Student: The target is the fructose-specific EIIABC component of a bacterial PTS system, possibly just one domain of it.

Target sequence: MRISDVLKESCINNNLKGKTKRDVLYELAEDLKKAGLIGDIDKIVDTVLEREKLGSTGIGDGVAIPHGKLKDINSFLCAFGRSAEGVDFDAVDRKPVHIFFLLLAPYDSVSLHLKVLSRISKILRDPSFRKRILELTDSKEIYKLIIDEDTKI

Starting minibinder: SLENLSDDEKMAVGIFKMLAGSGDVKELVKEKMEESEDYEEFKNKLEASEEYQEFKELYDFVVEVDGDGEYVNQMKELEEMAEEYFKNQ

Backbone model:
């Protein structure tokens, strides 16, 4: 399963405004709702925050991969967001987070869930990718960069 | 210590902690156990699992750099779970 199978261009937010962990999760979920992919933003945010209690998904160097499992979806959903100012996301290195991938998985899909998380993690480990993501301003260019980097791993 | 790691190495630790803390790897191991008739088939399926092998590489690195950390027994616990499962088959 590739990132293009779960991420739609319409779910790229190049200007997150949230100041807190909850605010940014709300904005990411809101983009999924606007795309017609979910109905209940608060349910998504609460599910992801419950997962965050097991340990932060802010993995360092300004990136986070907030995620959760939902009983009432049949396919993986993904939203991307970028914050120029950065968000206090309780990252393992205690630095602000600027790049977010929100991933929502169906139950009974752990193999695919781990595959997608692994692919997102791999592209985020590349410092040139992280730098380029922060330099781009056009959502179409951000989407193309993400998909192109996914083909290389 | 984590402070002596490069930025990339610190991120590998962060990715490992994210994957290890959720219980998702334990669920993956259970999935492979339930798909298998015996321990040998299970081991072959687990070894063929790209997502498990990538997690194992991160695990081996973290144990190397933080060998007295809370994760040092995680793989042993997964192995014991699988051995017990197949004893009861």

Tutor: All structures here are computed, and every statement about binding is a prediction from a modeled interface, not a measurement.

Student: What happens when the binder's aspartate 7 goes to lysine and serine 22 to tryptophan?

Tutor: Predicted affinity decreases sharply. Both sit in the first helix. Lys7 removes a like-charge pairing with target Asp61 but hardly reaches that residue. Ser22 rests against target Arg51, whereas Trp22 finds no lasting partner. The ring may be too bulky there, though either substitution could be responsible. The starting sequence remains the working design.

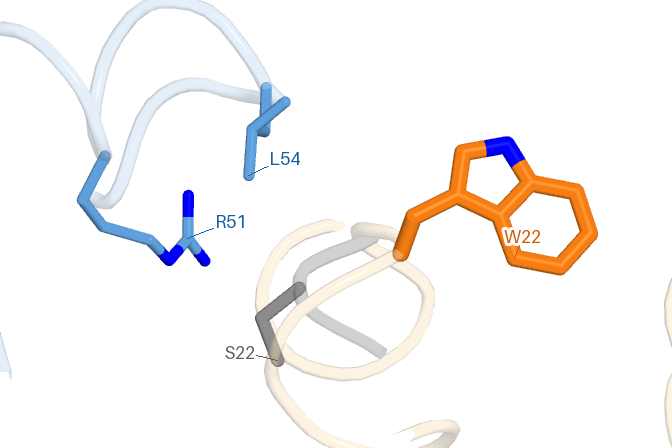
Serine 22 to tryptophan near target Arg51 and Leu54, with the old side chain gray, the new one orange and target residues blue. Here and below, any dashes link polar atoms that lie close in one sampled model; the text goes by what most predictions agree on, which may be fewer bonds.

Student: How about leucine 19 to asparagine with glutamate 51 to alanine?

Tutor: Predicted affinity is essentially unchanged, so the working design stays. Either side chain at binder position 19 only grazes target Leu114 and Leu117. In the fourth helix, Ala51 keeps contact with target Leu114 but gives up the glutamate's hydrogen bond to Ser111 and contact with Lys115, which appear dispensable.

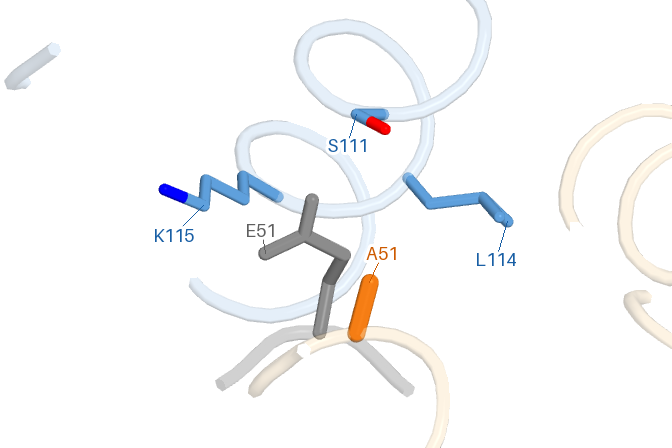
Glutamate 51 to alanine, with target Ser111, Leu114 and Lys115.

Student: And methionine 11 to serine with glycine 21 to lysine?

Tutor: This mutant is expected to reduce affinity greatly. Met11, in the first helix, lies against target Ile59, Asp61, Arg125 and Arg130. Serine offers only a hydrogen bond to Asp61, probably a poor exchange for that packing. Lys21 also brings a positive charge near target Arg51, which may contribute.

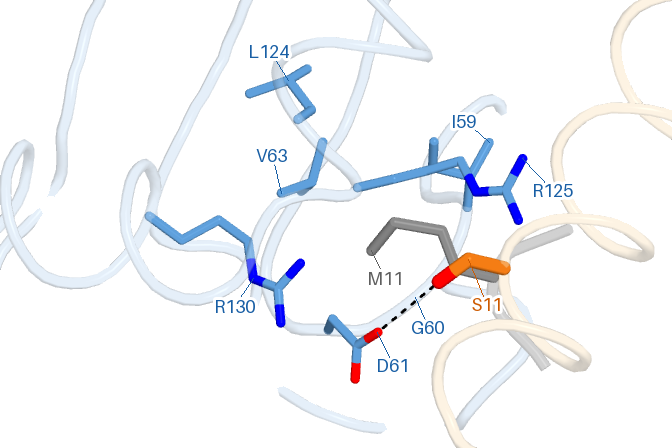
Methionine 11 to serine, with target residues including Ile59, Asp61, Arg125 and Arg130.

Student: What about isoleucine 15 to valine and methionine 18 to phenylalanine, both in the first helix?

Tutor: A large decrease in affinity is predicted. The shorter Val15 retains target Ser121 and Arg125 but loses Ile59. Phe18 occupies methionine's site against target Thr57, Ile59, Ile65 and His67 and adds Leu117, yet the backbone hydrogen bond to Arg51 disappears. A rigid ring may fit less well than a flexible chain, although valine could share the blame.

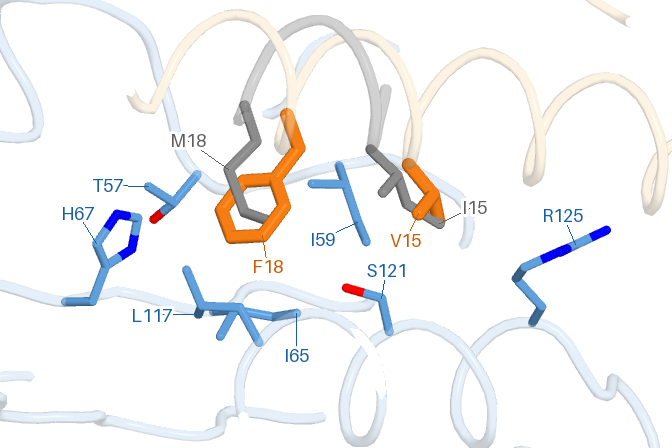
Methionine 18 to phenylalanine and isoleucine 15 to valine, with target residues including Ile59, Ile65, His67 and Ser121.

Student: Suppose aspartate 8 and lysine 10 both go to tyrosine, and aspartate 24 to glutamine.

Tutor: That is predicted to be very harmful. Tyr8 trades a salt bridge with target Arg125 for packing and a backbone hydrogen bond, while Tyr10 newly reaches target Val92 and Asp93. In the second helix, Gln24 still hydrogen-bonds to target His113 but loses the salt bridge to Lys69. The new contacts seemingly cannot make up for the lost charge pairs.

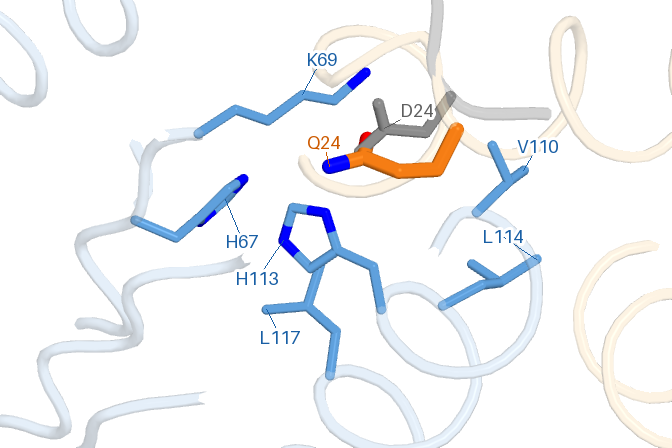
Aspartate 24 to glutamine, with target residues including Lys69, His113 and Leu114.

Student: What of isoleucine 15 to valine, methionine 18 to tyrosine and aspartate 24 to asparagine?

Tutor: Predicted affinity falls steeply. The mutant cannot be placed reliably on the target, so its contacts offer no explanation. It alters the residues that meet target Ile59, Ile65 and Lys69 all at once, and no single cause can be picked out.

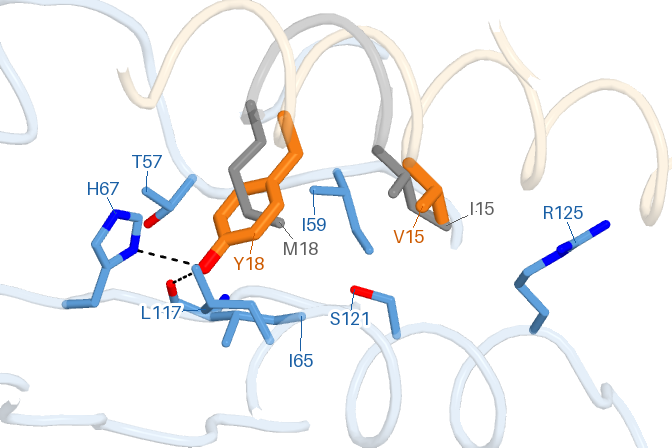
Methionine 18 to tyrosine and isoleucine 15 to valine, with target residues including Ile59, Ile65, His67 and Ser121.

Student: And glycine 21 to aspartate with glutamate 51 to aspartate?

Tutor: The pair is predicted to be harmless, without improving on the working design. Asp21 only skirts target Arg51, Leu54 and Gly55. The binder's Asp51 loses the hydrogen bond to target Ser111 but forms a salt bridge with Lys115. As with alanine, that hydrogen bond looks optional.

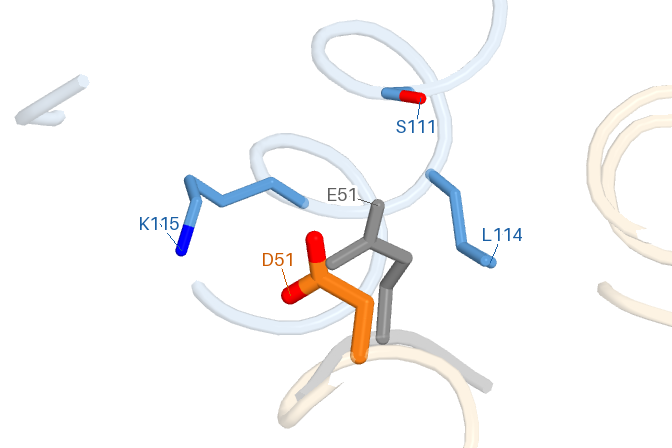
Glutamate 51 to aspartate, with target Ser111, Leu114 and Lys115.

Student: How does glycine 21 to phenylalanine fare with serine 22 to glutamate?

Tutor: Predicted affinity decreases. Glu22 gains a salt bridge to target Arg51 and a hydrogen bond to His67, while Phe21 has no stable partner. Elsewhere, binder Glu54 loses its hydrogen bond to target Ser118. The new polar contacts may not repay the cost of taking a charge out of water, or the ring may be unwelcome.

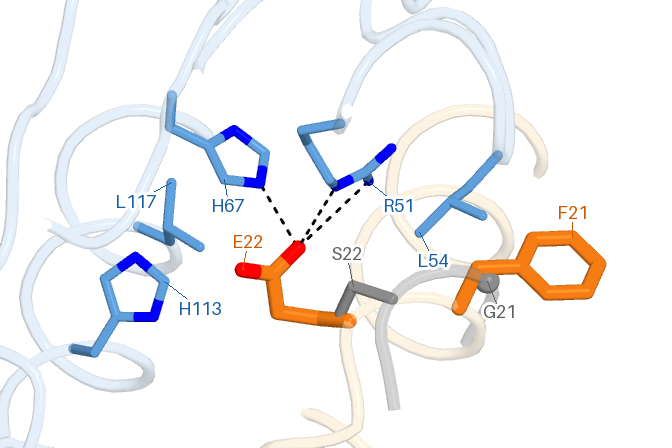
Serine 22 to glutamate and glycine 21 to phenylalanine, with target residues including Arg51, Leu54 and His67.

Student: What about methionine 11 to phenylalanine, alanine 12 to isoleucine and leucine 28 to isoleucine?

Tutor: Little change in affinity is expected, and none is adopted. Phe11 covers much of methionine's site and adds target Gly60, Val63 and Leu124, while Ile12 leans on Arg125. In the second helix, Ile28 keeps target Val110 but loses Ser111 and Leu114. Gains and losses may cancel, but position 11 seems to accept another large hydrophobic residue.

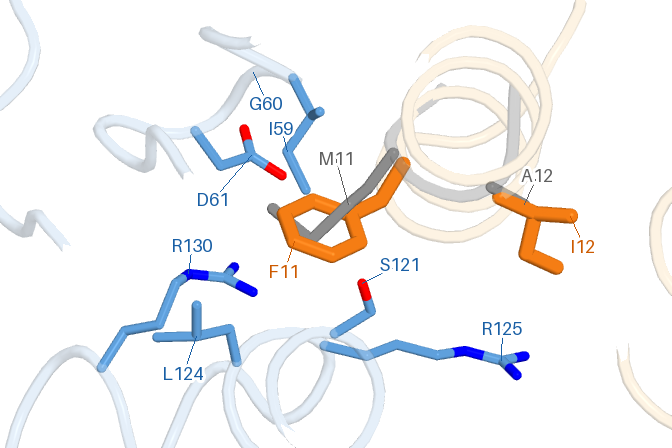
Methionine 11 to phenylalanine and alanine 12 to isoleucine, with target residues including Ile59, Leu124 and Arg125.

Student: And if aspartate 7 and glycine 21 both go to tyrosine?

Tutor: Affinity is predicted to drop substantially. Tyr7 lies against target Asp61 and hydrogen-bonds to Lys95, and Tyr21 meets target Gly55. Binder Leu28 loses target Val110, but the contacts don't readily explain so large a drop.

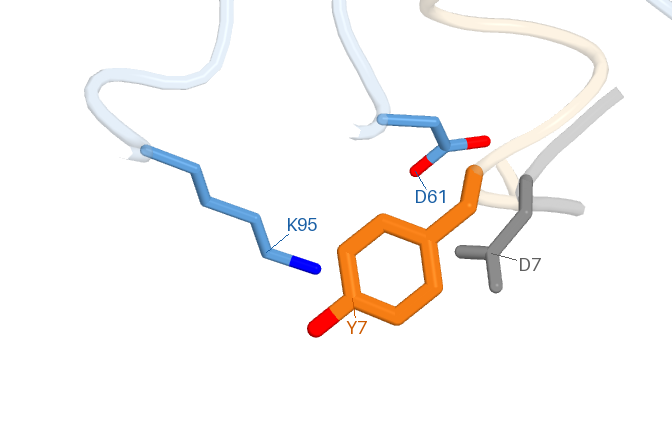
Aspartate 7 to tyrosine, with target Asp61 and Lys95.

Student: What does aspartate 7 to histidine do alongside glutamate 54 to glycine?

Tutor: It is expected to reduce affinity severely. His7 replaces the like-charge pairing with a hydrogen bond to target Asp61. In the fourth helix, however, Gly54 gives up a hydrogen bond to target Ser118 and a salt bridge to Lys122. Glycine also tends to destabilize helices, so that substitution is a plausible cause, though not an isolated one.

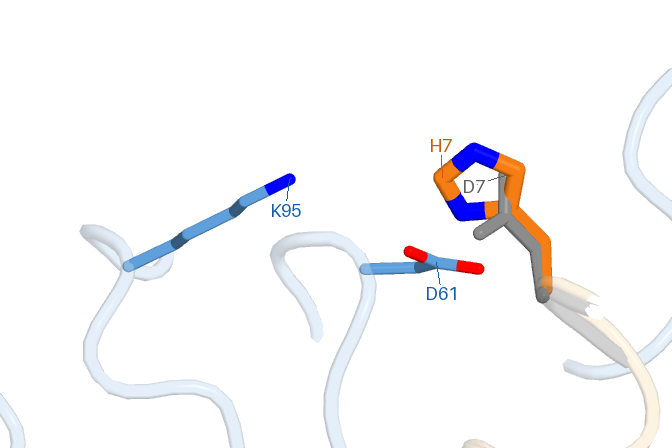
Aspartate 7 to histidine, with target Asp61 and Lys95.

Student: How about alanine 12 to methionine, glycine 21 to alanine and serine 22 to asparagine?

Tutor: Predicted affinity holds about level, and the working design is still the starting sequence. Met12 settles against target Arg125, Ala21 brushes Arg51 and Leu54, and Asn22 hydrogen-bonds to Arg51 and His67. Modest, neutral side chains appear tolerated at binder positions 21 and 22, although Glu54's lost bond to target Ser118 may offset any gain.

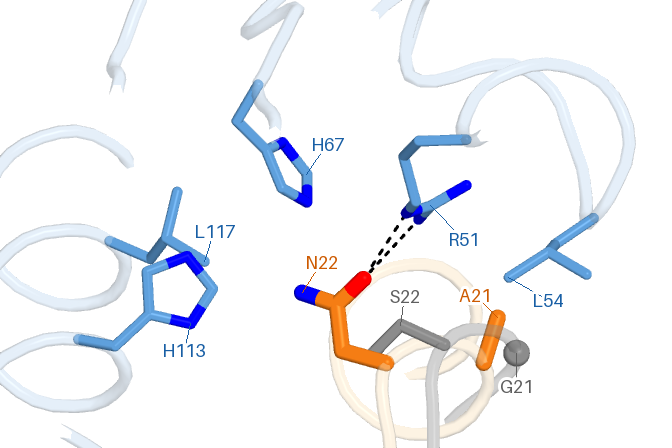
Serine 22 to asparagine and glycine 21 to alanine, with target residues including Arg51, Leu54 and His67.

Student: And glycine 21 to serine with glutamate 35 to glutamine?

Tutor: Predicted affinity increases, and this mutant becomes the working design. Where glycine only grazed target Leu54, Ser21 hydrogen-bonds to Arg51, adding a polar contact with little bulk. Binder position 35, in the second helix, has no lasting target contact either way. Serine is thus the likelier contributor, though the two are not tested separately.

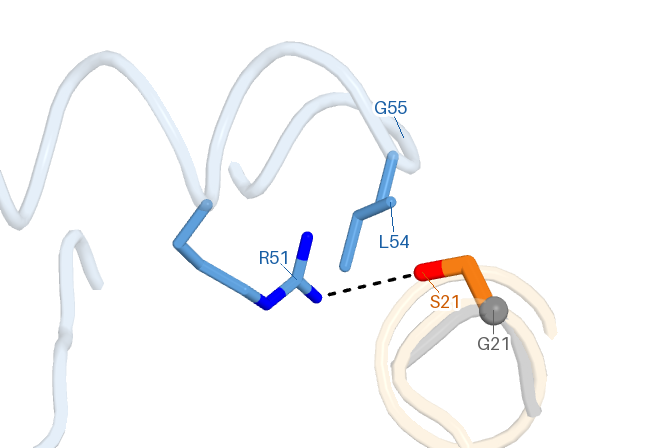
Glycine 21 to serine, with target Arg51, Leu54 and Gly55.

Student: On that working design, what about methionine 11 to glutamate and leucine 28 to valine?

Tutor: These are predicted to be strongly harmful. Glu11 forms a salt bridge with target Arg130 but puts a negative charge beside Asp61. Val28 loses target Leu114, and binder Glu27 loses its bridge to target Lys69. Since Ile28 also lost Leu114 in a mutant with little predicted change, I suspect the charge at position 11 more.

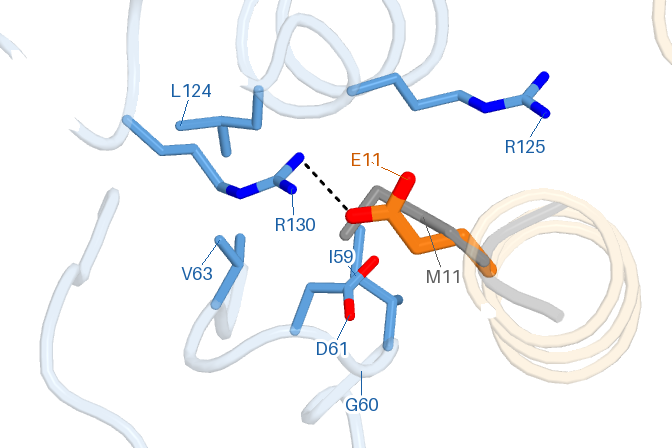
Methionine 11 to glutamate, with target residues including Asp61, Arg125 and Arg130.

Student: What if methionine 11 and glutamate 54 both go to glutamine?

Tutor: Affinity is expected to decrease. Gln11 contacts target Ile59, Asp61 and Arg125 and hydrogen-bonds to the backbone of Gly60 and Leu124. Gln54 still touches target Ser118, but without the hydrogen bond or the salt bridge to Lys122. Binder Asp8 also loses its bridge to target Arg125. Both lost charge pairs and reduced hydrophobicity could matter.

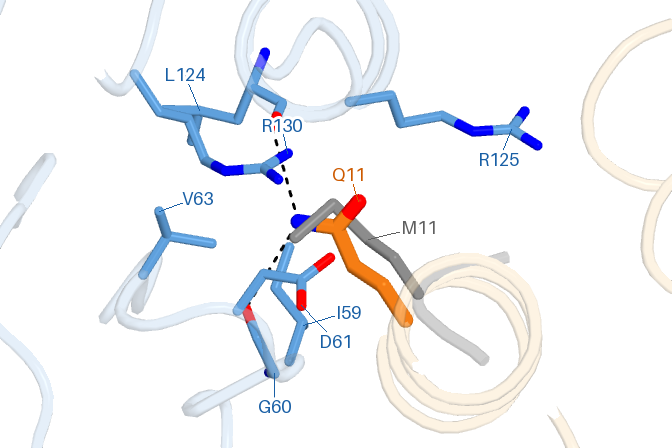
Methionine 11 to glutamine, with target residues including Gly60, Asp61 and Leu124.

Student: And isoleucine 15 to serine with glutamate 31 to serine?

Tutor: The prediction is lower affinity. Ser15 hydrogen-bonds to target Ser121 but no longer packs against Ile59 or Arg125. Ser31, in the second helix, gives up only marginal contact with target Val110 and Ser111. The missing hydrophobic bulk at position 15 is the likelier cause, consistent with the valine mutants.

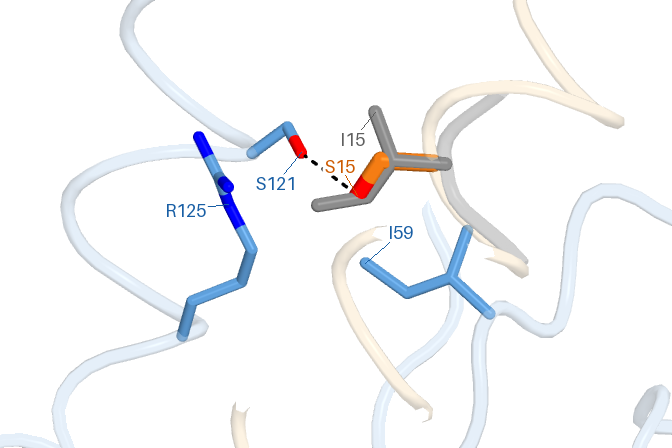
Isoleucine 15 to serine, with target Ile59, Ser121 and Arg125.

Student: What about serine 21 to glutamine, serine 22 to glutamate and glutamate 51 to threonine?

Tutor: Together they are expected to reduce affinity. Gln21 rests on target Arg51 and Leu54 without serine's hydrogen bond. Glu22 again pairs with Arg51, while binder Met18 loses its backbone bond to that arginine. Thr51 keeps target Leu114 and Lys115 but loses Ser111. The longer side chains at 21 and 22 may disturb the arrangement around the arginine.

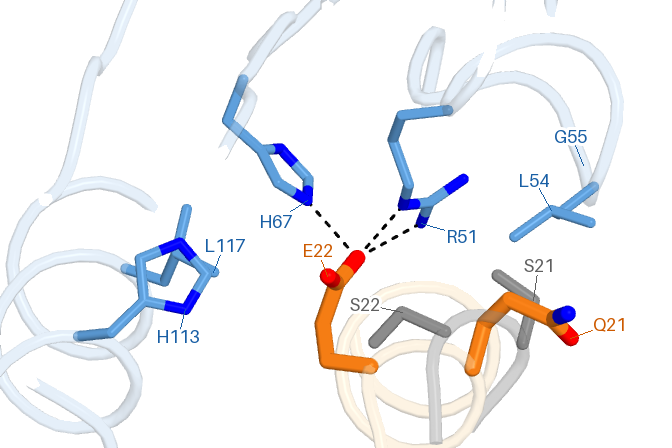
Serine 22 to glutamate and serine 21 to glutamine, with target residues including Arg51, Leu54 and His67.

Student: And leucine 2 to phenylalanine, aspartate 24 to leucine and aspartate 68 to asparagine?

Tutor: This mutant is expected to enhance affinity and becomes the working design. Phe2, in the N-terminal loop, reaches target Val92 and Asp93, which leucine did not hold. Leu24 gives up the salt bridge to target Lys69 but nestles against Val110, His113 and Leu114. Hydrophobic packing may compensate here in a way that polar glutamine or asparagine could not. Binder loop position 68 stays out of contact. The credit cannot be assigned to one substitution.

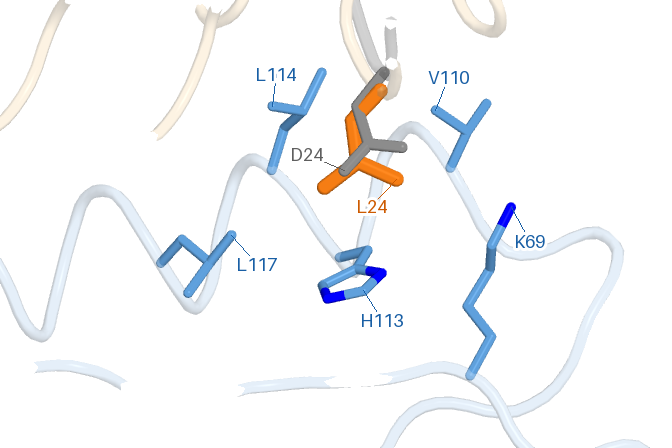
Aspartate 24 to leucine, with target residues including Lys69, Val110, His113 and Leu114.

Student: Which design is best overall?

Tutor: This one, with predicted affinity far above the start and a confidently modeled interface. It carries Phe2, Ser21, Leu24, Gln35 and Asn68.

Final sequence: SFENLSDDEKMAVGIFKMLASSGLVKELVKEKMEQSEDYEEFKNKLEASEEYQEFKELYDFVVEVDGNGEYVNQMKELEEMAEEYFKNQ

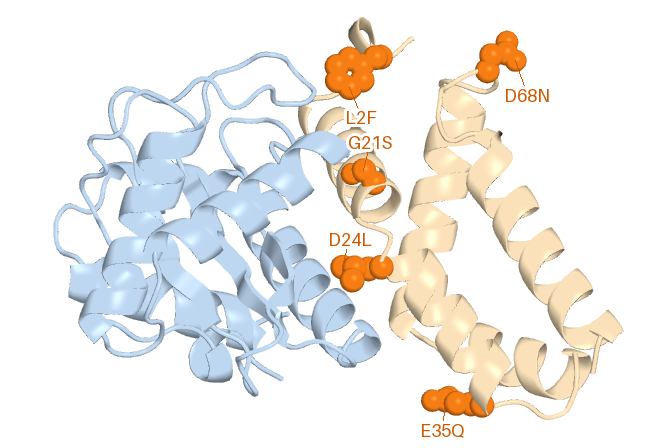
The whole final complex, with the target pale blue, the binder pale orange and side chains that differ from the start as orange spheres.

Student: What does this target want from a binder?

Tutor: The predictions favor a hydrophobic stripe along the binder's first helix: methionine or perhaps phenylalanine at 11, Ile15 and Met18, covering target Ile59, Ile65 and the side of Arg125. Binder Leu24 and Leu28 cover a second patch at target Val110 and Leu114, and Phe2 extends to Val92.

Around these, they favor a small serine at 21 for target Arg51, and acidic residues at binder positions 8, 27 and 54 for target Arg125, Lys69 and Lys122. Binder position 51 seems more forgiving.

They argue against polar residues at 11, smaller ones at 15, aromatic rings at 18, and long or bulky side chains at 21 and 22. Every mutant replacing binder Asp7 also loses predicted affinity, despite that residue's like-charged neighbor. Because the substitutions always come in groups, each of these preferences remains an inference.